# Side-chain swaps in a minibinder for peptide-methionine (S)-S-oxide reductase

Our target was peptide-methionine (S)-S-oxide reductase from Wickerhamomyces.

Target sequence: MSVISPTIKYDPSKNDIITFAGGCFWGTERLFKRFYGHGVDGLKVGYGIGQVDDKESLSYEQVCSGEADYAEVLQVSYHKGDQAILKSLCEFFFKVHDPTSLNSQGDDHGRQYRSAIFYHDESQIQVINNVIEEFQPKWDNKIVTVVEKIMKYFDAEDYHQDYSESDLANEKNWIPCETHFVREI

Starting minibinder: LEEQIAEVEREMAELRPIYRVADALVENPDTSEDVKAAMREIRSQSRQSLRLLIHRLGKLLKALEEARQ

Co-folded model of the target and the binder:
């Protein structure tokens, strides 16, 4: 039972992992890849949860049906112990989605679209909390982001990975996400 | 597989204008709040349907690629 993508670039001696839920993972991935693709070691989209779970597999259909309480997430692999990049990633997270939207992100309703930061190691908690305190006044003290330990993760299907660069995201199939943009806050 | 792909693409083509009209009305500042509320619901529903259709298309295209190997 894994909390780390089996396909992300990860070596426990070289990398740390942080997992973000900021609504539709197509939008989250697009922005993090654009701005951090060269600065991190890997990015994967999937389904994550902060509760013990015994499922052996999970599909997009199951998450969308409300059958499971998983969030759509982006998992980021970065250089081990790099507290500066962790801080930067957390700040970016609060700039690129609406963290005041309970169990939703814009028009996307459901717990799979909730705002959350799933930490992988206790050493990340202080950085996460400091960034949340920094950003609360920028969001009128209405941040509802859940901070909890990642307890289970599944990769999303391969055609969801790198969606914005795929043939599926051509001009006729594109669905804009109005809440996923970089804010100047 | 190709017939299923064409059917998904047809459904998307029917839904896409519905989404775009609802979005345009929501984003127009002259639209009344009552109309905006109704159009947000339509925008949300059509968006959910289109996202699921894009997922189905990805699944079908993957299956087609594997069948050609």
């Amino acid at each position: 039972m894994s909390v780390i993508s089996p396909t992300i670039k990860y070596d426990p001696s070289k990398n740390d992992i942080i997992t973000f839920a900021g609504g539709c993972f197509w939008g989250t991935e697009r922005l993090f890849k654009r701005f951090y693709g060269h600065g991190v070691d890997g990015l994967k989209v999937g389904y994550g949860i902060g509760q013990v779970d015994d499922k052996e597999s999970l599909s997009y259909e199951q998450v969308c049906s409300g059958e499971a309480d998983y969030a759509e997430v982006l998992q980021v692999s970065y250089h081990k112990g790099d507290q500066a990049i962790l801080k930067s990633l957390c700040e970016f997270f609060f700039k690129v989605h609406d963290p005041t939207s309970l169990n939703s992100q814009g028009d996307d309703h459901g717990r799979q679209y909730r705002s959350a930061i799933f930490y992988h190691d206790e050493s990340q908690i202080q950085v996460i909390n400091n960034v949340i305190e920094e950003f609360q006044p920028k969001w009128d003290n209405k941040i509802v982001t859940v901070v909890e330990k990642i307890m289970k993760y599944f990769d999303a299907e391969d055609y969801h990975q790198d969606y914005s660069e795929s043939d599926l995201a051509n001009e006729k199939n594109w669905i804009p996400c109005e809440t996923h943009f970089v804010r100047e806050i | 597989l190709e017939e299923q792909i064409a059917e998904v693409e047809r459904e998307m083509a029917e839904l896409r204008p519905i989404y775009r009209v609802a979005d345009a009305l929501v984003e127009n500042p002259d639209t009344s709040e009552d109309v905006k509320a109704a159009m947000r619901e339509i925008r949300s529903q059509s968006r959910q349907s289109l996202r699921l259709l894009i997922h189905r298309l990805g699944k079908l295209l993957k299956a087609l690629e594997e069948a050609r190997q």

Every structure and outcome I describe was predicted by computer, and none was checked by experiment.

## 1. E27A+R43W

Relative to the starting design, E27A+R43W was predicted to be highly detrimental to binding. The binder's R43 had formed salt bridges with target D107 and E178, and the variant could no longer be placed reliably. Removing binder E27 from beside the equally negative E178 should have eased repulsion, so I suspected the tryptophan, although the swaps came together. Neither was kept.

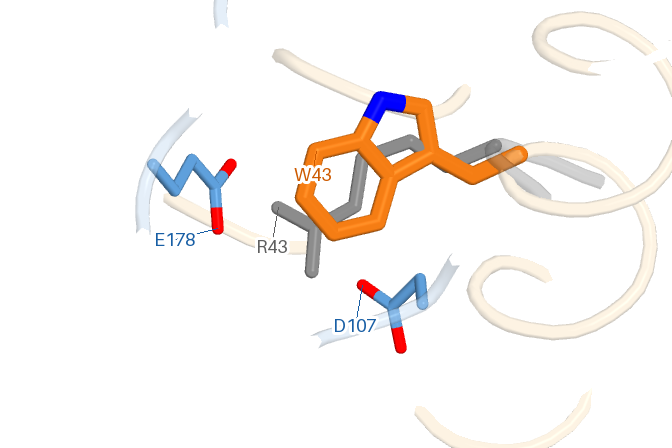
R43W near target D107 and E178, with the old side chain gray, the new one orange and target residues blue. These views use one predicted model apiece and draw its polar contacts as dashes; some don't hold up in repeat predictions, and the text doesn't count them.

## 2. E9Q+R47H

With E9Q+R47H, predicted engagement of the target waned sharply. Binder position 9 made no lasting contact either way. The binder's R47, however, had paired with target D108 and lain against I175 and C177. Histidine still hydrogen-bonded to D108 and the target's P176 backbone, but being shorter and mostly uncharged, it was probably a poor substitute for that salt bridge. The starting design stood.

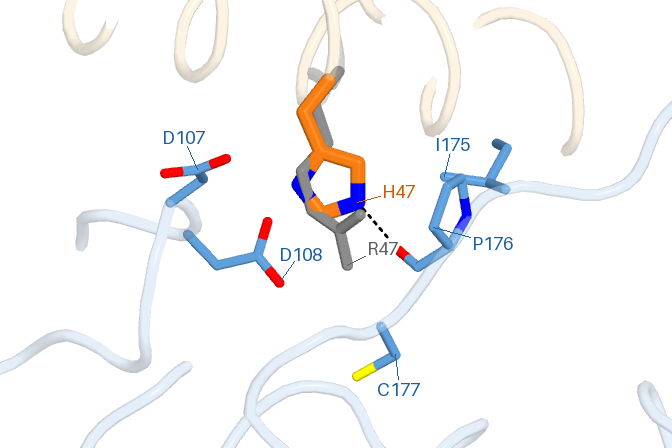
R47H with target D107, D108, I175, P176 and C177.

## 3. R43L+K62F

If I had to sum up the prediction for R43L+K62F in a word, it'd be worse. Leucine still touched target D107 but could not pair with its charge, while phenylalanine gave up the salt bridge to target D158 and found no steady partner. Either loss could have mattered, and both swaps were dropped.

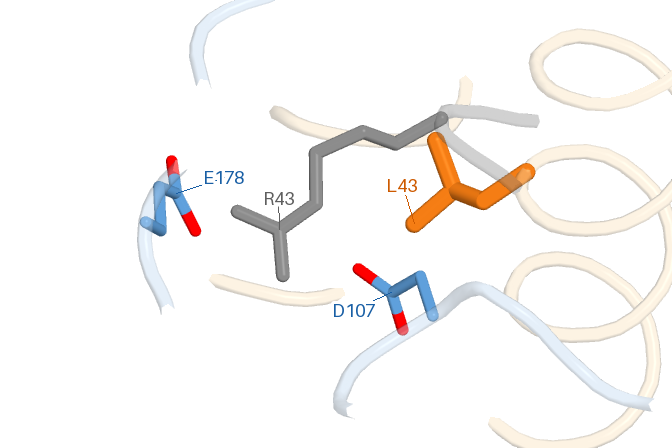
R43L beside target D107 and E178.

## 4. Q48R+L52M

Q48R+L52M was predicted to benefit binding compared with the starting design. On the binder's second helix, L52 had touched only target Y60, whereas the longer, more flexible methionine also reached E61 and C64. The new R48 held no regular contact, but binder Y19 and R47 gained polar links to target E178. Broader packing was a plausible explanation, though neither swap was tested alone. This became the best design so far.

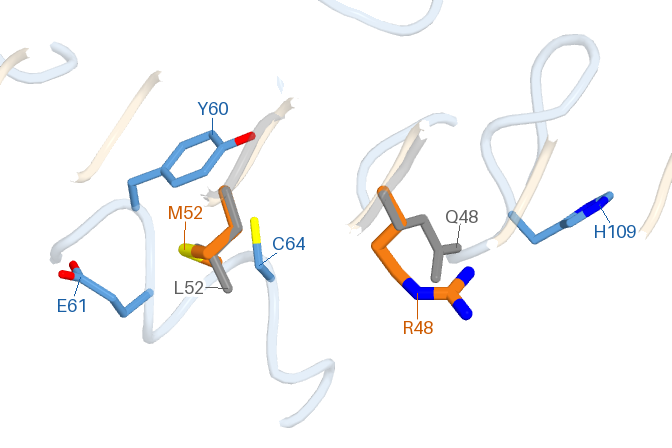
Q48R+L52M with target Y60, E61, C64 and H109.

## 5. R40V+R51E

Modelled engagement fell steeply with R40V+R51E, and no dependable bound arrangement emerged. Binder R40 had only grazed target D107. But consider binder R51: it had rested against target W26 and Y60, paired with D108 and hydrogen-bonded to Y113. Glutamate there would have set one negative charge against another, which seemed the likelier problem. The pair was discarded.

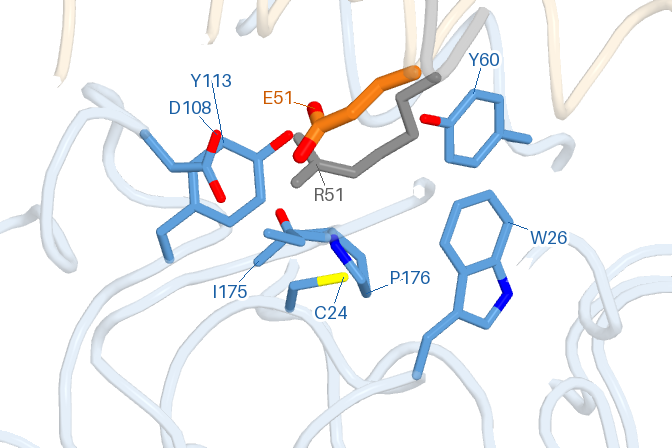
R51E among target residues including W26, Y60, D108 and Y113.

## 6. S49A+E65A

In a word, the prediction for S49A+E65A was better. Neither binder position held a steady contact before or after, so the contacts offered no clear explanation. Elsewhere, target E178 lost both a hydrogen bond from binder Y19 and an unfavorable neighbor in binder D23. Alanine favors helices and may have steadied the second one, but that was only my guess. Both alanines were carried forward.

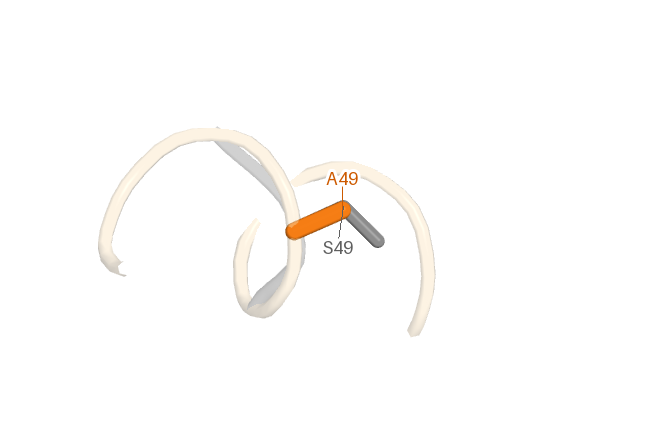
S49A, with no target residue near enough to draw.

## 7. Y19Q+M52L

Against the best design so far, Y19Q+M52L was computed to be detrimental to binding. Glutamine lost the tyrosine's contact with target P176, and returning to leucine kept target Y60 and C64 but lost E61. Thinner packing at either site could have been responsible. The binder retained Y19 and M52.

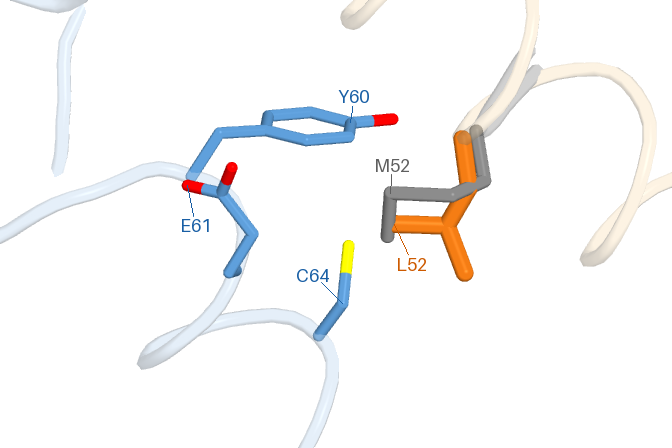
M52L against target Y60, E61 and C64.

## 8. R20F+R51K

Predicted engagement by the R20F+R51K variant intensified. Binder R20 had lacked a regular partner, whereas phenylalanine settled against target P176, a familiar pairing of aromatic ring and proline. Lysine preserved the links to target D108, Y113 and W26, while trading C24 and Y60 for I175. Binder R16 also gained hydrogen bonds to the target backbone at E171, N173 and W174. I couldn't divide the credit, and both swaps entered the best design so far.

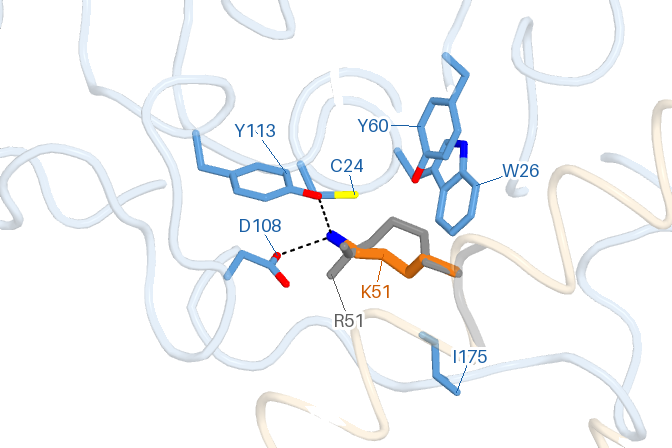
R51K with target C24, W26, Y60, D108, Y113 and I175.

## 9. K51T+K59Q

My short summary of the prediction for K51T+K59Q would be far worse. Threonine still touched target W26 but lost D108, Y113 and I175. Glutamine stayed against target Y159 but lost the salt bridge to E61. Each swap had removed a positive charge facing an acid, which probably contributed to the drop. Both lysines stayed.

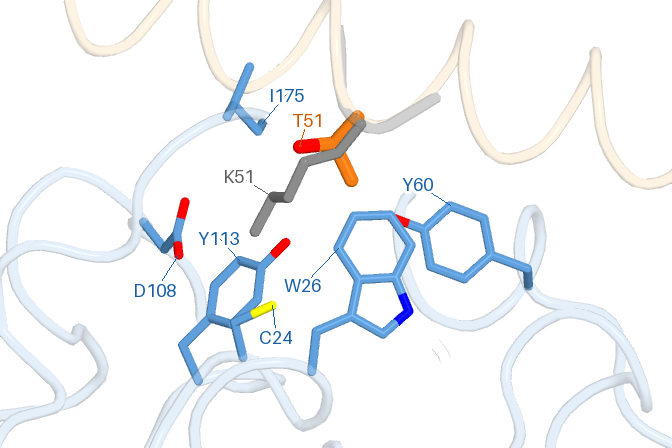
K51T among target residues including W26, D108, Y113 and I175.

## 10. R16I+R43N

R16I+R43N was expected to hurt binding relative to the best design so far. Binder R16 had hydrogen-bonded along the target's loop backbone from E171 to W174, something an isoleucine side chain cannot do. Asparagine remained against target D107 without the salt bridge. Both sites appeared to suit arginine's reach and polar tip, and the arginines were retained.

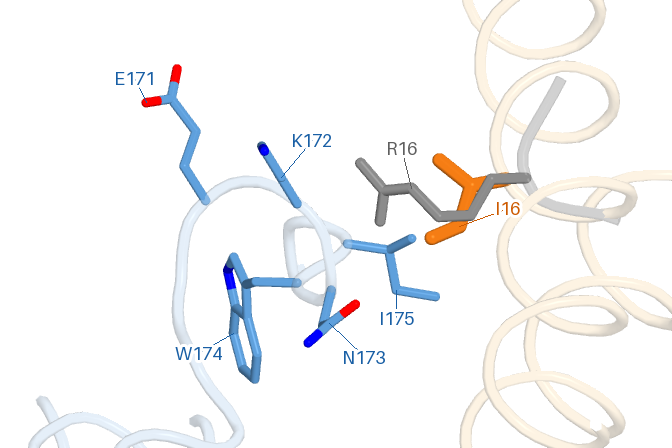
R16I beside the target loop from E171 to I175.

## 11. F20I+S44L

Computed engagement waned with F20I+S44L. Isoleucine failed to maintain the ring's contact with target P176. Leucine touched target H109 but gave up the serine's hydrogen bond to the D107 backbone. Binder R16 also lost much of its hold on the target loop, so there were several possible causes. Neither swap survived.

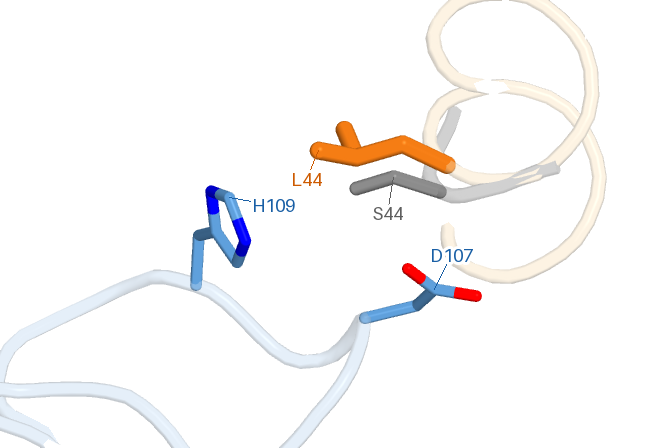
S44L with target D107 and H109.

## 12. R48K+K51H

One word for the predicted effect of R48K+K51H? Worse. Binder position 48 only brushed the target with either side chain. At 51, histidine kept the packing against target W26 and I175 but lost the bonds to D108 and Y113. That suggested to me that filling this space was not enough without the polar links. The best design so far was unchanged.

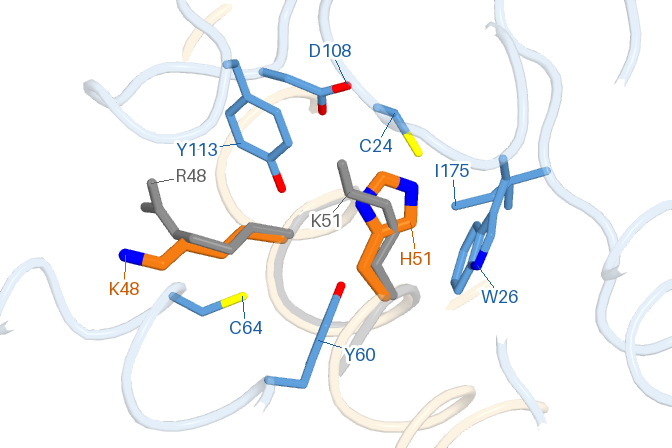
R48K+K51H with target residues including W26, C64, D108, Y113 and I175.

## 13. K51E+H55W

K51E+H55W was predicted to be severely detrimental to binding, and the variant had no trustworthy placement. Once again, an acid replaced the partner of target D108. Meanwhile, binder H55 had nestled among target Y60, E61, E157, Y159 and H160, hydrogen-bonding to E61 and H160. Tryptophan may have been too bulky, but the charge reversal alone could have sufficed. Both were rejected.

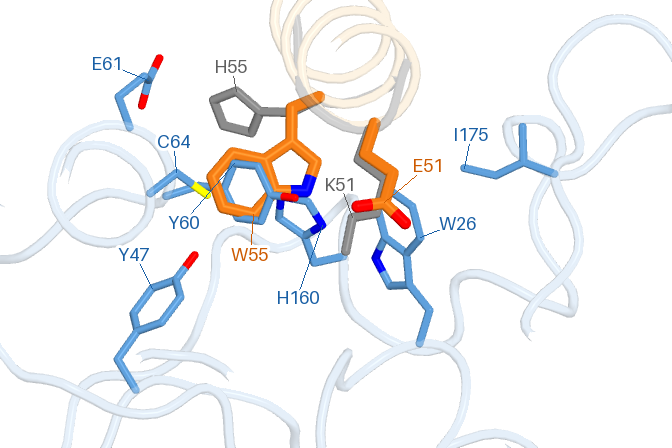
K51E+H55W laid onto the earlier design's pose, with target residues including W26, Y60, E61 and H160.

## 14. K51R+G58Q

Predicted engagement weakened greatly with K51R+G58Q. Arginine kept the salt bridge to target D108 but lost the hydrogen bond to Y113. Glutamine pressed against target Y159 and L168, which glycine had scarcely reached. Since arginine had served in earlier designs, I suspected crowding at binder position 58, though the contacts didn't establish it. K51 and G58 remained.

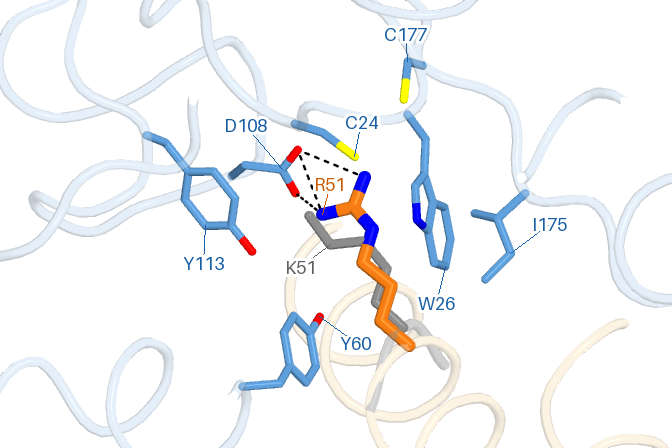
K51R among target residues including C24, W26, D108 and Y113.

## 15. F20Y+R47F

Put briefly, the prediction for F20Y+R47F was much worse. No convincing complex formed in the calculation. Tyrosine added only a hydroxyl to the ring beside target P176, whereas phenylalanine at 47 could supply neither the salt bridge to target D108 nor arginine's hydrogen bond to the P176 backbone. That made R47F my main suspect, and the pair was set aside.

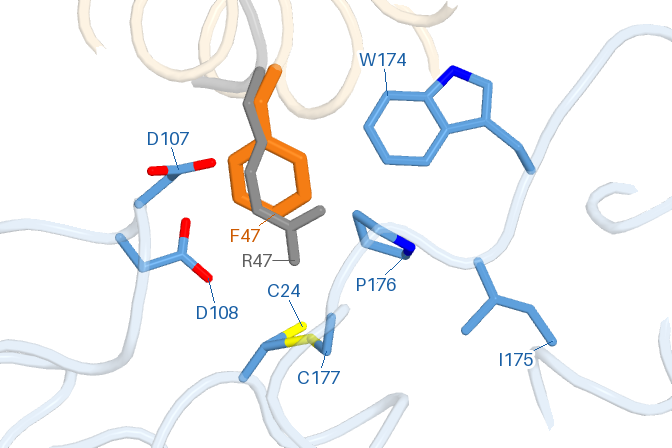
R47F with target residues including D107, D108 and P176.

## 16. Y19Q+L57F

Compared with the best design so far, Y19Q+L57F was modelled as unfavorable for binding. Glutamine again lost target P176, while phenylalanine simply touched target L168 as leucine had. Binder M12 and R16 also lost contacts with the target loop around N173. The larger ring apparently offered too little in return, and neither swap was adopted.

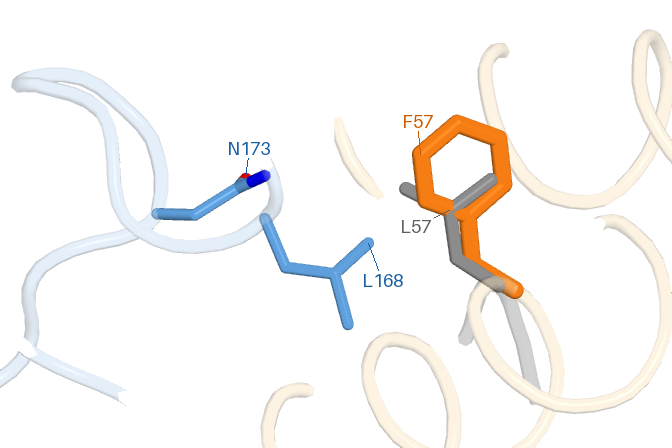
L57F near target L168 and N173.

## 17. D23Y+K62D

Expected engagement declined with D23Y+K62D. Tyrosine removed a negative charge near target E178, hydrogen-bonded to it and touched P176, all of which looked helpful. But aspartate at binder position 62 lost the salt bridge to target D158 and brought a like charge instead. That cost may have outweighed any gain, and both swaps were left behind.

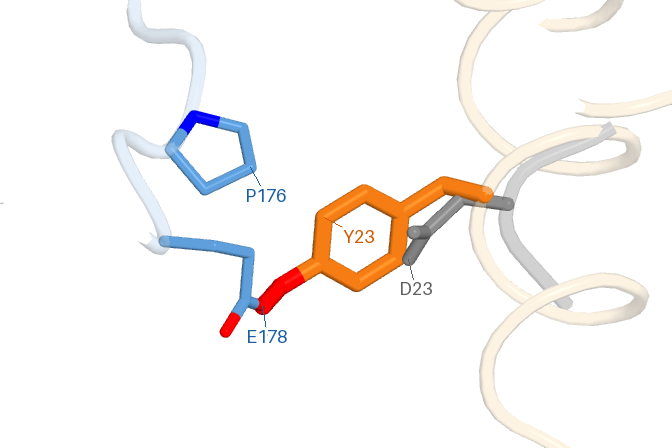
D23Y beside target P176 and E178.

## The resulting design and its lessons

The overall best came from trial 8. It carried R20F+Q48R+S49A+R51K+L52M+E65A and was predicted to be far better than the start.

Final sequence: LEEQIAEVEREMAELRPIYFVADALVENPDTSEDVKAAMREIRSQSRRALKMLIHRLGKLLKALAEARQ

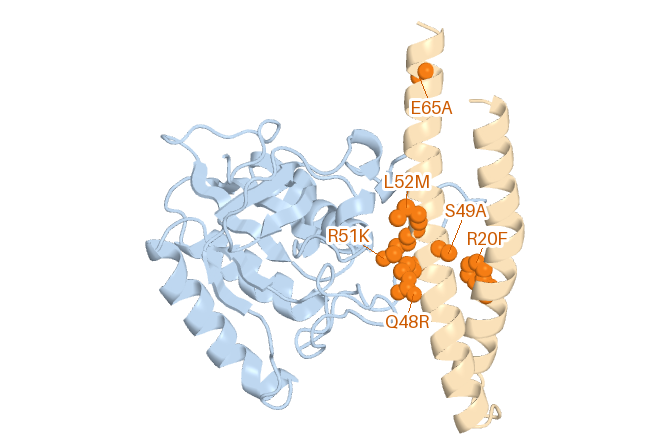
The whole final complex, with the target pale blue, the binder pale orange and side chains that differ from the start as orange spheres.

So what did this target want? With every trial pairing two swaps, my answers for single positions are inferences. Above all, the predictions favored positive side chains along the binder's second helix: R43 facing target D107, R47 and K51 facing D108, K59 facing E61, and K62 facing D158. Every trial that removed one of those charges fared worse.

Around them, the predictions favored flexible M52 against target Y60, E61 and C64, and small, polar S44 at the D107 backbone. The best design also kept the hydrogen-bonding H55 and the hydrophobic L50, I54 and L57, though 50 and 54 were never varied. On the first helix, the preference was for aromatic rings at 19 and 20 against target P176, and for R16 along the backbone of the target's E171 to W174 loop.

As for what to avoid, the predictions argued most strongly against an acid at binder position 51 or the loss of arginine at 47. More tentatively, they disfavored an acid at 62 and added bulk at 55 or 58.